# Residue replacements in a nanobody against a minor capsid protein

Target, a minor capsid protein or one domain of it: MNANSPIPVFVLVHNVIVQETHNKSSPANSIYDDNQPTNHEINRVRVQPVNKKELSSQIPTIQGYNYILFIDRINSINQDNYLPQIDDTVIFDGQKHTITQISAVYSLEKEPHHWEVLLT

Starting nanobody (VHH): QVQLQESGGGLVQPGGSLRLSCAASGSIANSSWMGWYRQAPGKQREPVAISAEGGDSAYAEPVKGRFTISRDNAQNKVYLQMNSLKPEDTAVYYCWLFLPSTGRVSWGQGTQVTVSS

This is the structural model for those sequences.
Amino acid sequence: MNANSPIPVFVLVHNVIVQETHNKSSPANSIYDDNQPTNHEINRVRVQPVNKKELSSQIPTIQGYNYILFIDRINSINQDNYLPQIDDTVIFDGQKHTITQISAVYSLEKEPHHWEVLLT
Amino acid sequence: QVQLQESGGGLVQPGGSLRLSCAASGSIANSSWMGWYRQAPGKQREPVAISAEGGDSAYAEPVKGRFTISRDNAQNKVYLQMNSLKPEDTAVYYCWLFLPSTGRVSWGQGTQVTVSS
């Protein structure tokens, strides 16, 4: 019998910072304008390399990414409750990566089971 | 649905070795995570070792250096080589499989490992 259960904390061994992309729709140059990126720390996540051999079964091929970031709804710690967006920057291991795709994965519940975030 | 069947358990002396095997029925993707949990009498089931895609492995602290997980995706199998066994390793060992693409988990029925003189 298959059970719907969170990604085990045992494999969620990484921490990342997601830099929210600034609002580009504002043209104003104001000293109150916060052009600084907003940083969101997300802990208990998993970052692993993409298995290039399996890409032949997944079309379209997403060239320009090398890693998948897994964020579990229950076991990951996302204090800001910020869902990463395409073109955000993810800082992992001192390296900056750009988000190229985000997928919510659903199982037996209405809420997503976890998110898969593709990184350059 | 993937079904899992463990084998290789048994009675072994302290300091001995066992190799557990887990066969998965059905097709498993290379992106699956497979591993082993164990449950000693009166305790909660705890992780032992997990093999993620790409050969990355994680081990529980009590078994580091003594246990080695490996997988054979062509045969749909995962193995746990257990060396230098101790009485505290006595437990039912469960094969575990997780499919990140679906959020689904499968458990085997378990195989008993007893380490006793």

The site centres on a hydrophobic patch formed by target Ile7, Pro8, Phe10, Val11 and Phe70, bordered by the target's N-terminal loop and its polar Arg46, Gln48, Asn51, Glu54, His113 and His114. Both chains are numbered sequentially, without an antibody numbering scheme.

All structures and changes in binding described here come from computation, not experiment. Each round alters the working design, the best binder so far, and is compared with it. Replacements are carried forward only where stated.

## Round 1

Asn30Lys + Tyr59Glu leaves predicted binding about the same. In CDR1, Asn30 rests against target Glu54 and shares a backbone-mediated hydrogen bond with it, whereas lysine only grazes it despite the complementary charge. Binder position 59 loses a marginal contact with target Phe10.

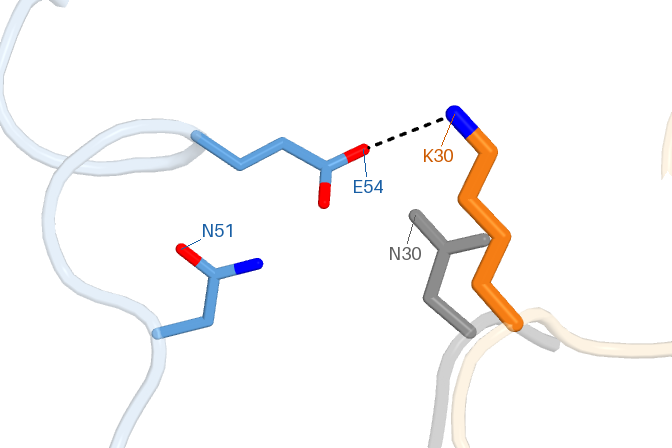
Asn30Lys near target Asn51 and Glu54, with the old side chain in gray, the new one in orange and target residues in blue. Throughout, dashed lines are the polar contacts of just the one model drawn; the description keeps to bonds found in a majority of the models.

## Round 2

Ser106Pro weakens predicted binding. This CDR3 serine has no stable target contact, and the variant cannot be placed reliably, so contacts do not explain the loss. Proline may distort the binder's backbone.

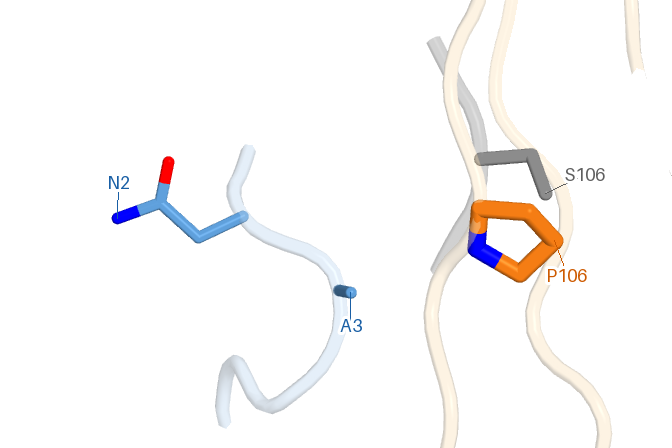
Ser106Pro with target Asn2 and Ala3.

## Round 3

With Ile50Val + Gly103Ser, predicted binding is essentially unchanged. The smaller valine in CDR2 still meets target Phe10 and Val11. In CDR3, Ser103 hydrogen-bonds to target His113 and His114, where the glycine backbone bonded only to His113, but binder Ala58 loses target Phe10.

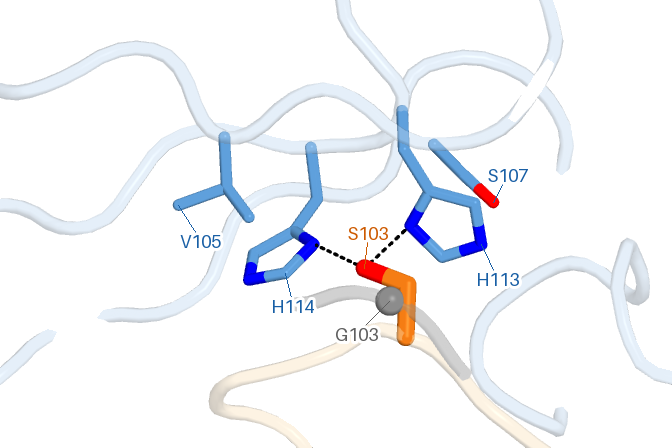
Gly103Ser with target Val105, Ser107, His113 and His114.

## Round 4

Predicted binding is weaker for Trp33Asn + Pro100Lys. Binder Trp33 spans target Ile7, Val11, Arg46, Gln48 and Phe70, while binder Pro100 lies against Phe70 and bonds through its backbone to target His114. The variant's placement is uncertain, but polar residues probably cover this patch poorly.

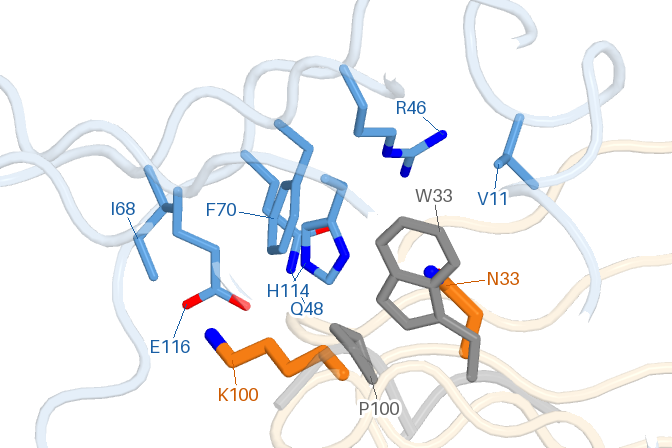
Trp33Asn + Pro100Lys laid onto the earlier design's pose, with target Val11, Arg46, Phe70 and His114.

## Round 5

Ala58Trp makes little difference to predicted binding. Like alanine, the tryptophan contacts target Phe10, now joined by binder Tyr37. Losses elsewhere may offset this: binder Trp33 stops packing against target Arg46 and Gln48, and binder Ile50 leaves target Val11.

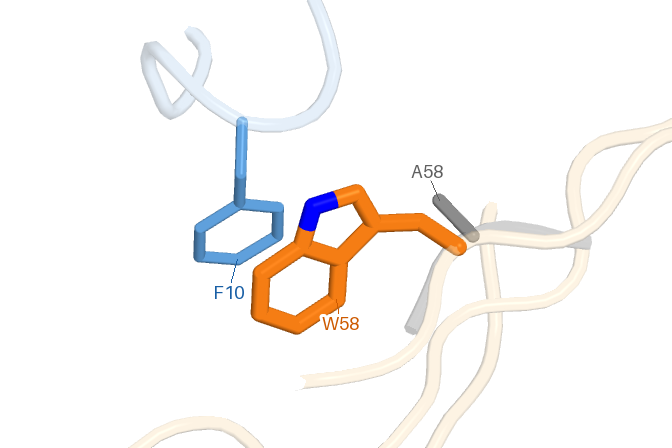
Ala58Trp with target Phe10.

## Round 6

Ile50Glu gives weaker predicted binding. Isoleucine covers target Phe10 and Val11, and no dependable pose emerges with glutamate. Burying a charge against these nonpolar side chains is the likely cost.

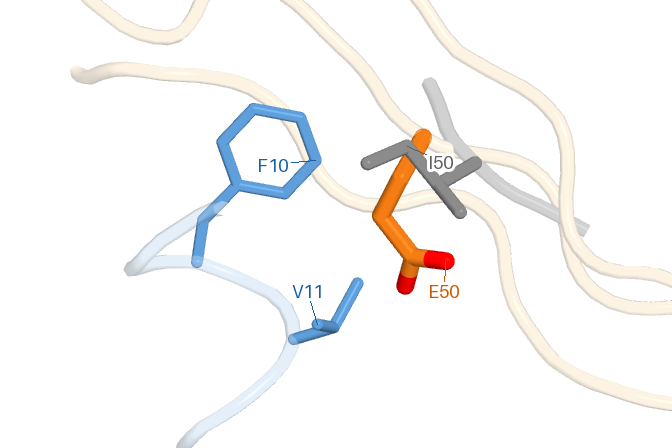
Ile50Glu with target Phe10 and Val11.

## Round 7

Predicted binding holds level with Val105Ile. The binder's valine pairs backbone to backbone with target Ala3 and touches target Ser5. Isoleucine is chemically similar, but the modelled complex is too uncertain to show whether these contacts survive.

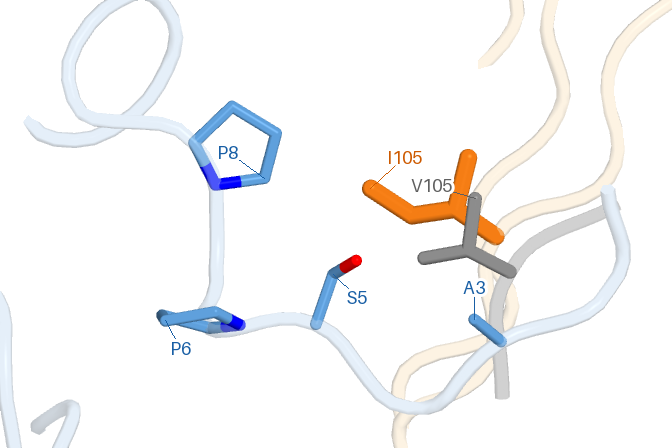
Val105Ile with target Ala3, Ser5, Pro6 and Pro8.

## Round 8

Asn30Ser + Ser101Gly strengthens predicted binding, and both replacements are carried forward. Binder Ser30 keeps the backbone-mediated bond to target Glu54 and adds hydrogen bonds to target Asn51 and Glu54. The backbone of binder Gly101 bonds to target Glu116, which serine only brushed. A short hydroxyl may suit the polar rim and glycine may let CDR3 settle, but their contributions cannot be separated.

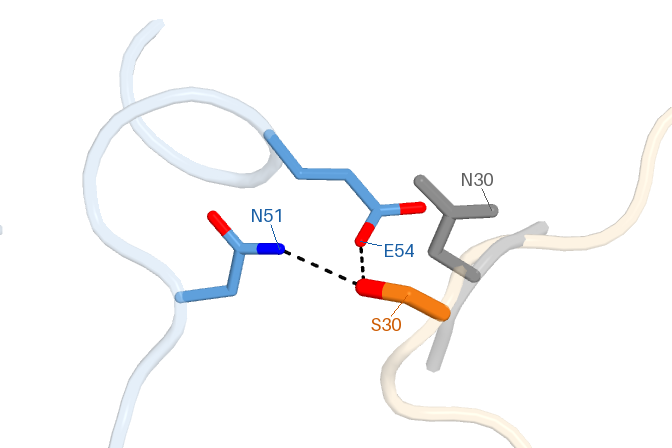
Asn30Ser with target Asn51 and Glu54.

## Round 9

Ile50Met + Tyr59Arg has no clear effect on predicted binding. Methionine preserves the hydrophobic contact of isoleucine with target Phe10 and Val11. Arginine gives up the tyrosine's faint contact with Phe10 and finds no lasting partner.

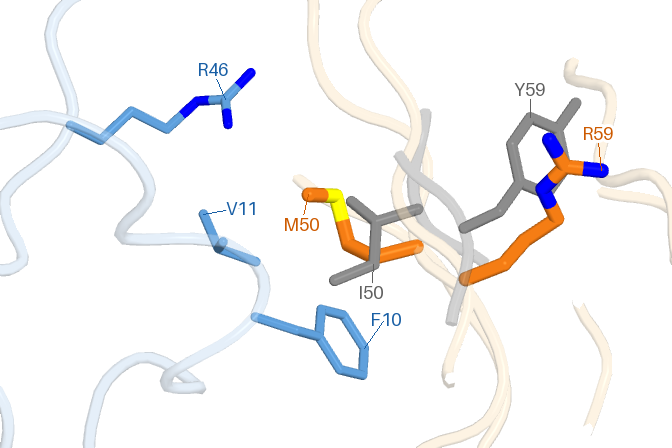
Ile50Met + Tyr59Arg with target Phe10, Val11 and Arg46.

## Round 10

Ala52Leu makes predicted binding much stronger and enters the working design. The CDR2 alanine scarcely reaches target Arg46 and Gln48, whereas leucine sits against target Val11 and Arg46, probably filling space at the edge of the hydrophobic patch. Nearby, binder Pro47 and Ile50 replace Tyr37 against target Pro8, and binder Glu53 takes over from Trp33 in bonding to target Gln48.

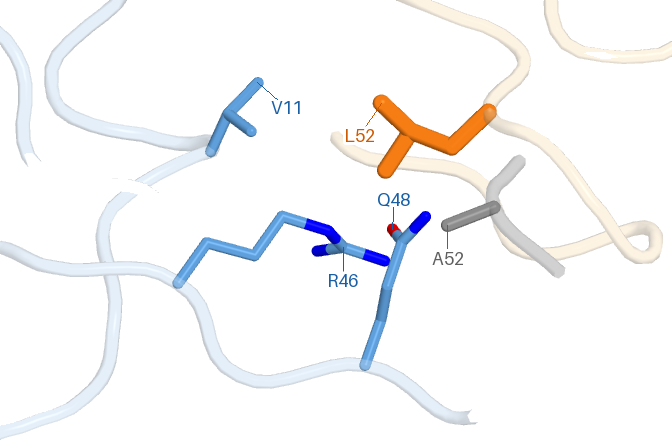
Ala52Leu with target Val11, Arg46 and Gln48.

## Round 11

Predicted binding is much weaker after Leu52Glu + Gly103Gln. Beforehand, binder Leu52 contacts target Val11 and Arg46, and the Gly103 backbone by now bonds to target Ser107. The variant has no trustworthy pose. Exchanging leucine for a charge plausibly hurts even with Arg46 nearby, although the glutamine may also contribute.

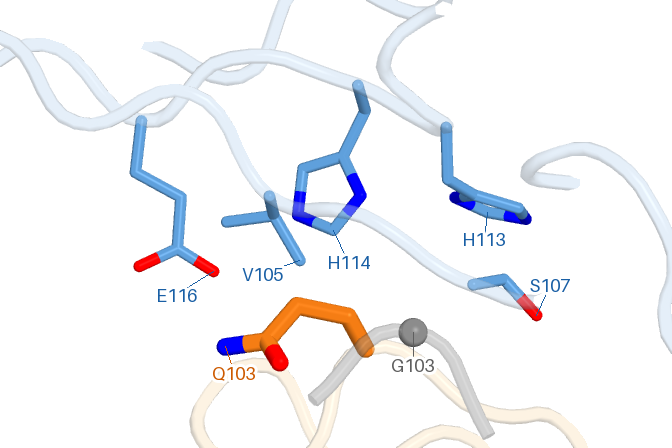
Gly103Gln with target Ser107, His113 and His114.

## Round 12

Tyr59Phe + Thr102Arg yields similar predicted binding. Binder position 59 stays peripheral, while position 102 trades glancing contacts with target residues 105–107 for a hydrogen bond to target Gln58. The pose shifts, and gains at binder Ser30 and Trp33 may balance losses at Glu53, Phe98 and Pro100.

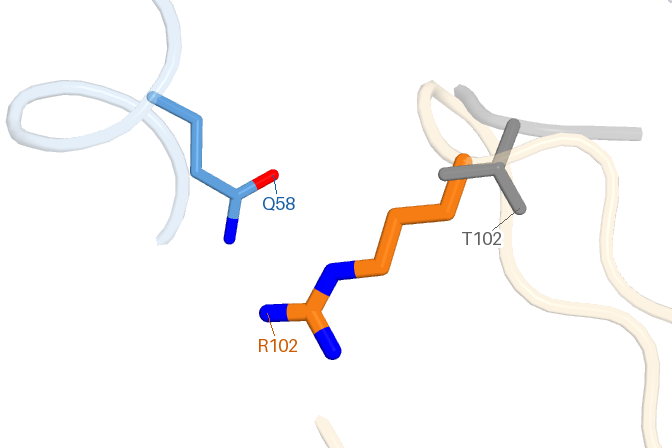
Thr102Arg with target Gln58, the old binder laid onto the new pose.

## Round 13

With Ser30Tyr + Tyr59Asp, predicted binding weakens. Binder Tyr30 lies against target Asn51 and Glu54 but lacks the serine's hydrogen bond to Glu54, while position 59 still only skims target Phe10. The lost bond is a plausible cause, though neither replacement is tested alone.

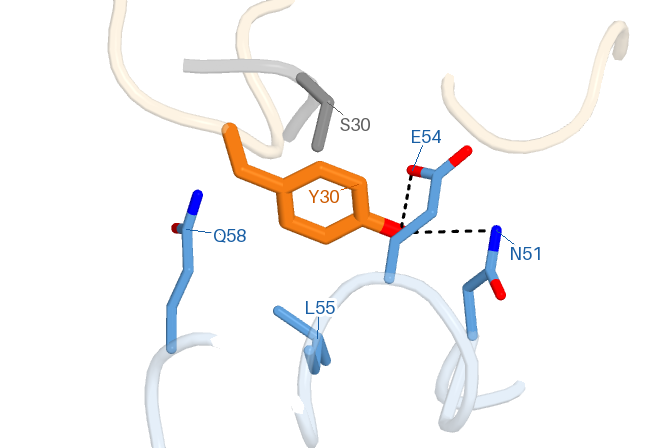
Ser30Tyr with target Asn51 and Glu54, the old binder laid onto the new pose.

## Round 14

Ile50Val + Ala58Glu is predicted to bind more weakly. Binder Glu58 gains a salt bridge to target Arg46 but loses the alanine's contact with target Phe10, as does binder Ala60. Binder positions 47 and 50 both leave target Pro8. Since valine is tolerated in round 3, the charge beside the hydrophobic patch is the likelier cause.

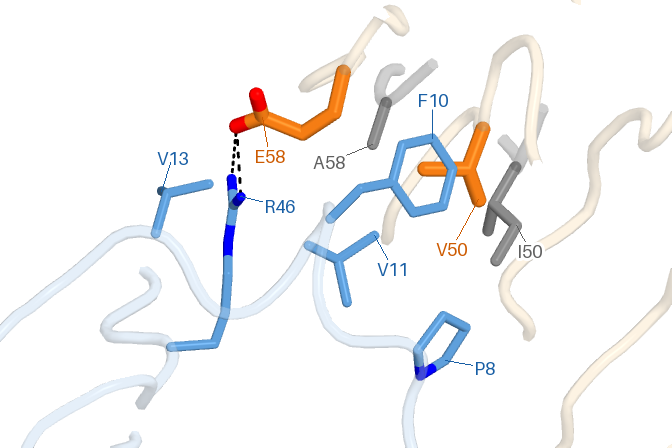
Ile50Val + Ala58Glu with target Pro8, Phe10, Val11 and Arg46.

## Round 15

Gly101Gln barely alters predicted binding. In the current model, the glycine only brushes target Val105 and Glu116, and the longer glutamine does no more.

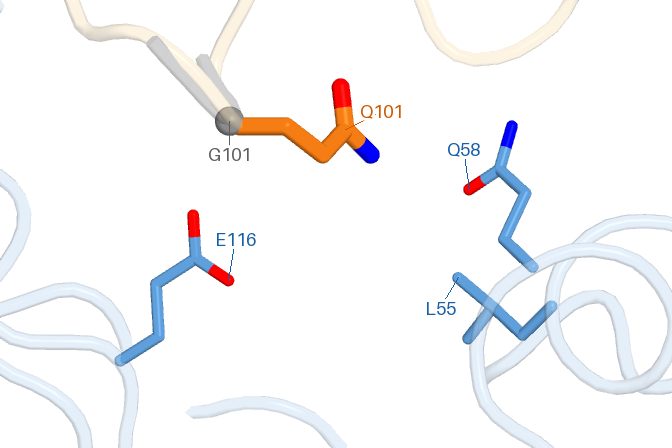
Gly101Gln with target Leu55, Gln58 and Glu116.

## Round 16

Weaker predicted binding follows Trp33Leu + Ile50Phe. Of the tryptophan's target partners, Ile7, Val11, Arg46 and Phe70, leucine retains only Ile7. Binder Phe50 adds contact with Val11, but the pose moves and binder Asp56 loses its salt bridge to Arg46. Leucine may be too small to stand in for the indole ring.

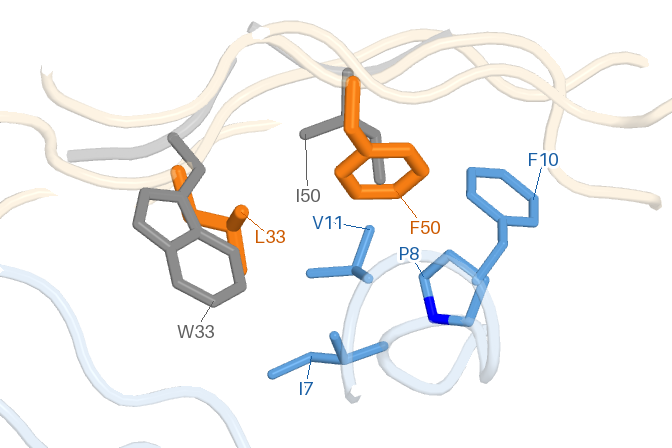
Trp33Leu + Ile50Phe with target Ile7, Pro8, Phe10 and Val11, the old binder laid onto the new pose.

## Round 17

Arg104Leu leaves predicted binding much as it was. Either side chain rests on target Leu108, suggesting that this CDR3 contact does not need a charge.

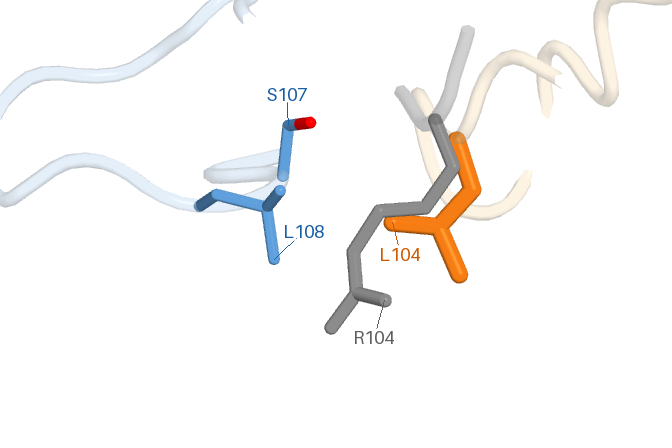
Arg104Leu with target Ser107 and Leu108.

## Round 18

Predicted binding is stronger with Gly103Ala + Val105Glu, and both replacements are kept. Binder position 103 exchanges its bond to target Ser107 for backbone pairing with target Ala3 and contact with target His113. Where valine simply touched target Ser5, Glu105 hydrogen-bonds to it and to the backbone of target Asn4, and pairs its own backbone with that of target Met1. Together they appear to secure the target's N-terminal loop by satisfying its exposed polar groups.

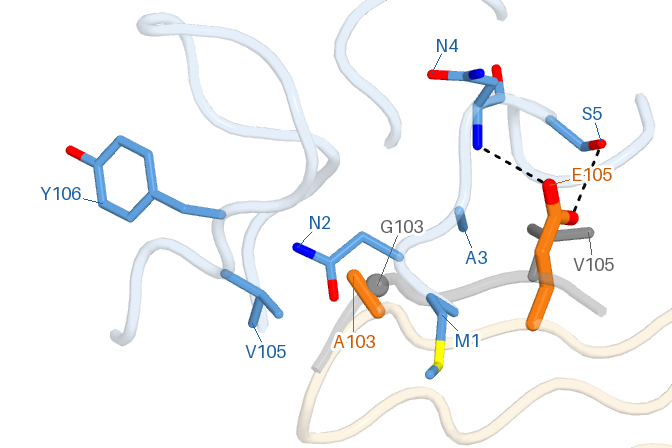
Gly103Ala + Val105Glu with target Met1, Ala3, Asn4 and Ser5.

## Round 19

Trp33Thr + Pro100Lys makes predicted binding far weaker. Neither new residue holds a contact with the target. The tryptophan's broad coverage, both residues' packing against target Phe70 and the proline's backbone bond to target His114 disappear. As in round 4, the loss cannot be assigned to either replacement alone.

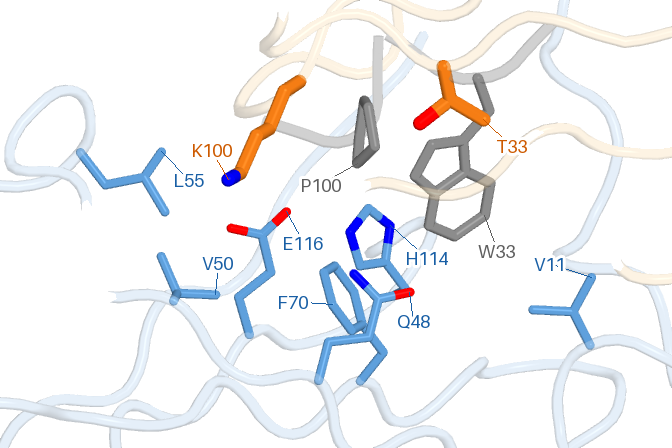
Trp33Thr + Pro100Lys with target Val11, Phe70 and His114.

## Final design

The best design is that of round 18, combining Asn30Ser + Ala52Leu + Ser101Gly + Gly103Ala + Val105Glu. Its predicted binding is far stronger than the starting nanobody's, and its interface is modelled with confidence.

Final sequence: QVQLQESGGGLVQPGGSLRLSCAASGSIASSSWMGWYRQAPGKQREPVAISLEGGDSAYAEPVKGRFTISRDNAQNKVYLQMNSLKPEDTAVYYCWLFLPGTARESWGQGTQVTVSS

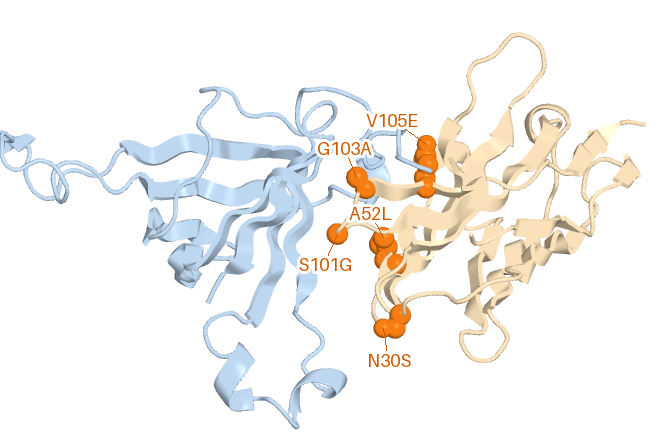
The final complex, with the target in pale blue, the binder in pale orange and side chains that differ from the start as orange spheres.

## What this target wants from a binder

The predictions favor nonpolar coverage of the central patch: binder Trp33 and Pro100 together, leucine at 52, and a moderately sized hydrophobic residue such as isoleucine at 50. Alanine suffices at 58.

At the rim, they favor hydrogen bonding, with binder Ser30 (gained alongside Gly101) facing target Glu54, and binder Ala103 and Glu105 along the target's N-terminal loop. Binder Glu53 and Asp56 engage target Gln48 and Arg46, respectively, but are never varied. Binder positions 59, 101, 102 and 104 tolerate some change.

The predictions disfavor glutamate at binder positions 50, 52 and 58, smaller residues at 33, lysine at 100, tyrosine at 30 and proline at 106, although only Ile50Glu and Ser106Pro are tested alone. An added salt bridge or larger side chain is not expected to help if it displaces existing hydrophobic packing.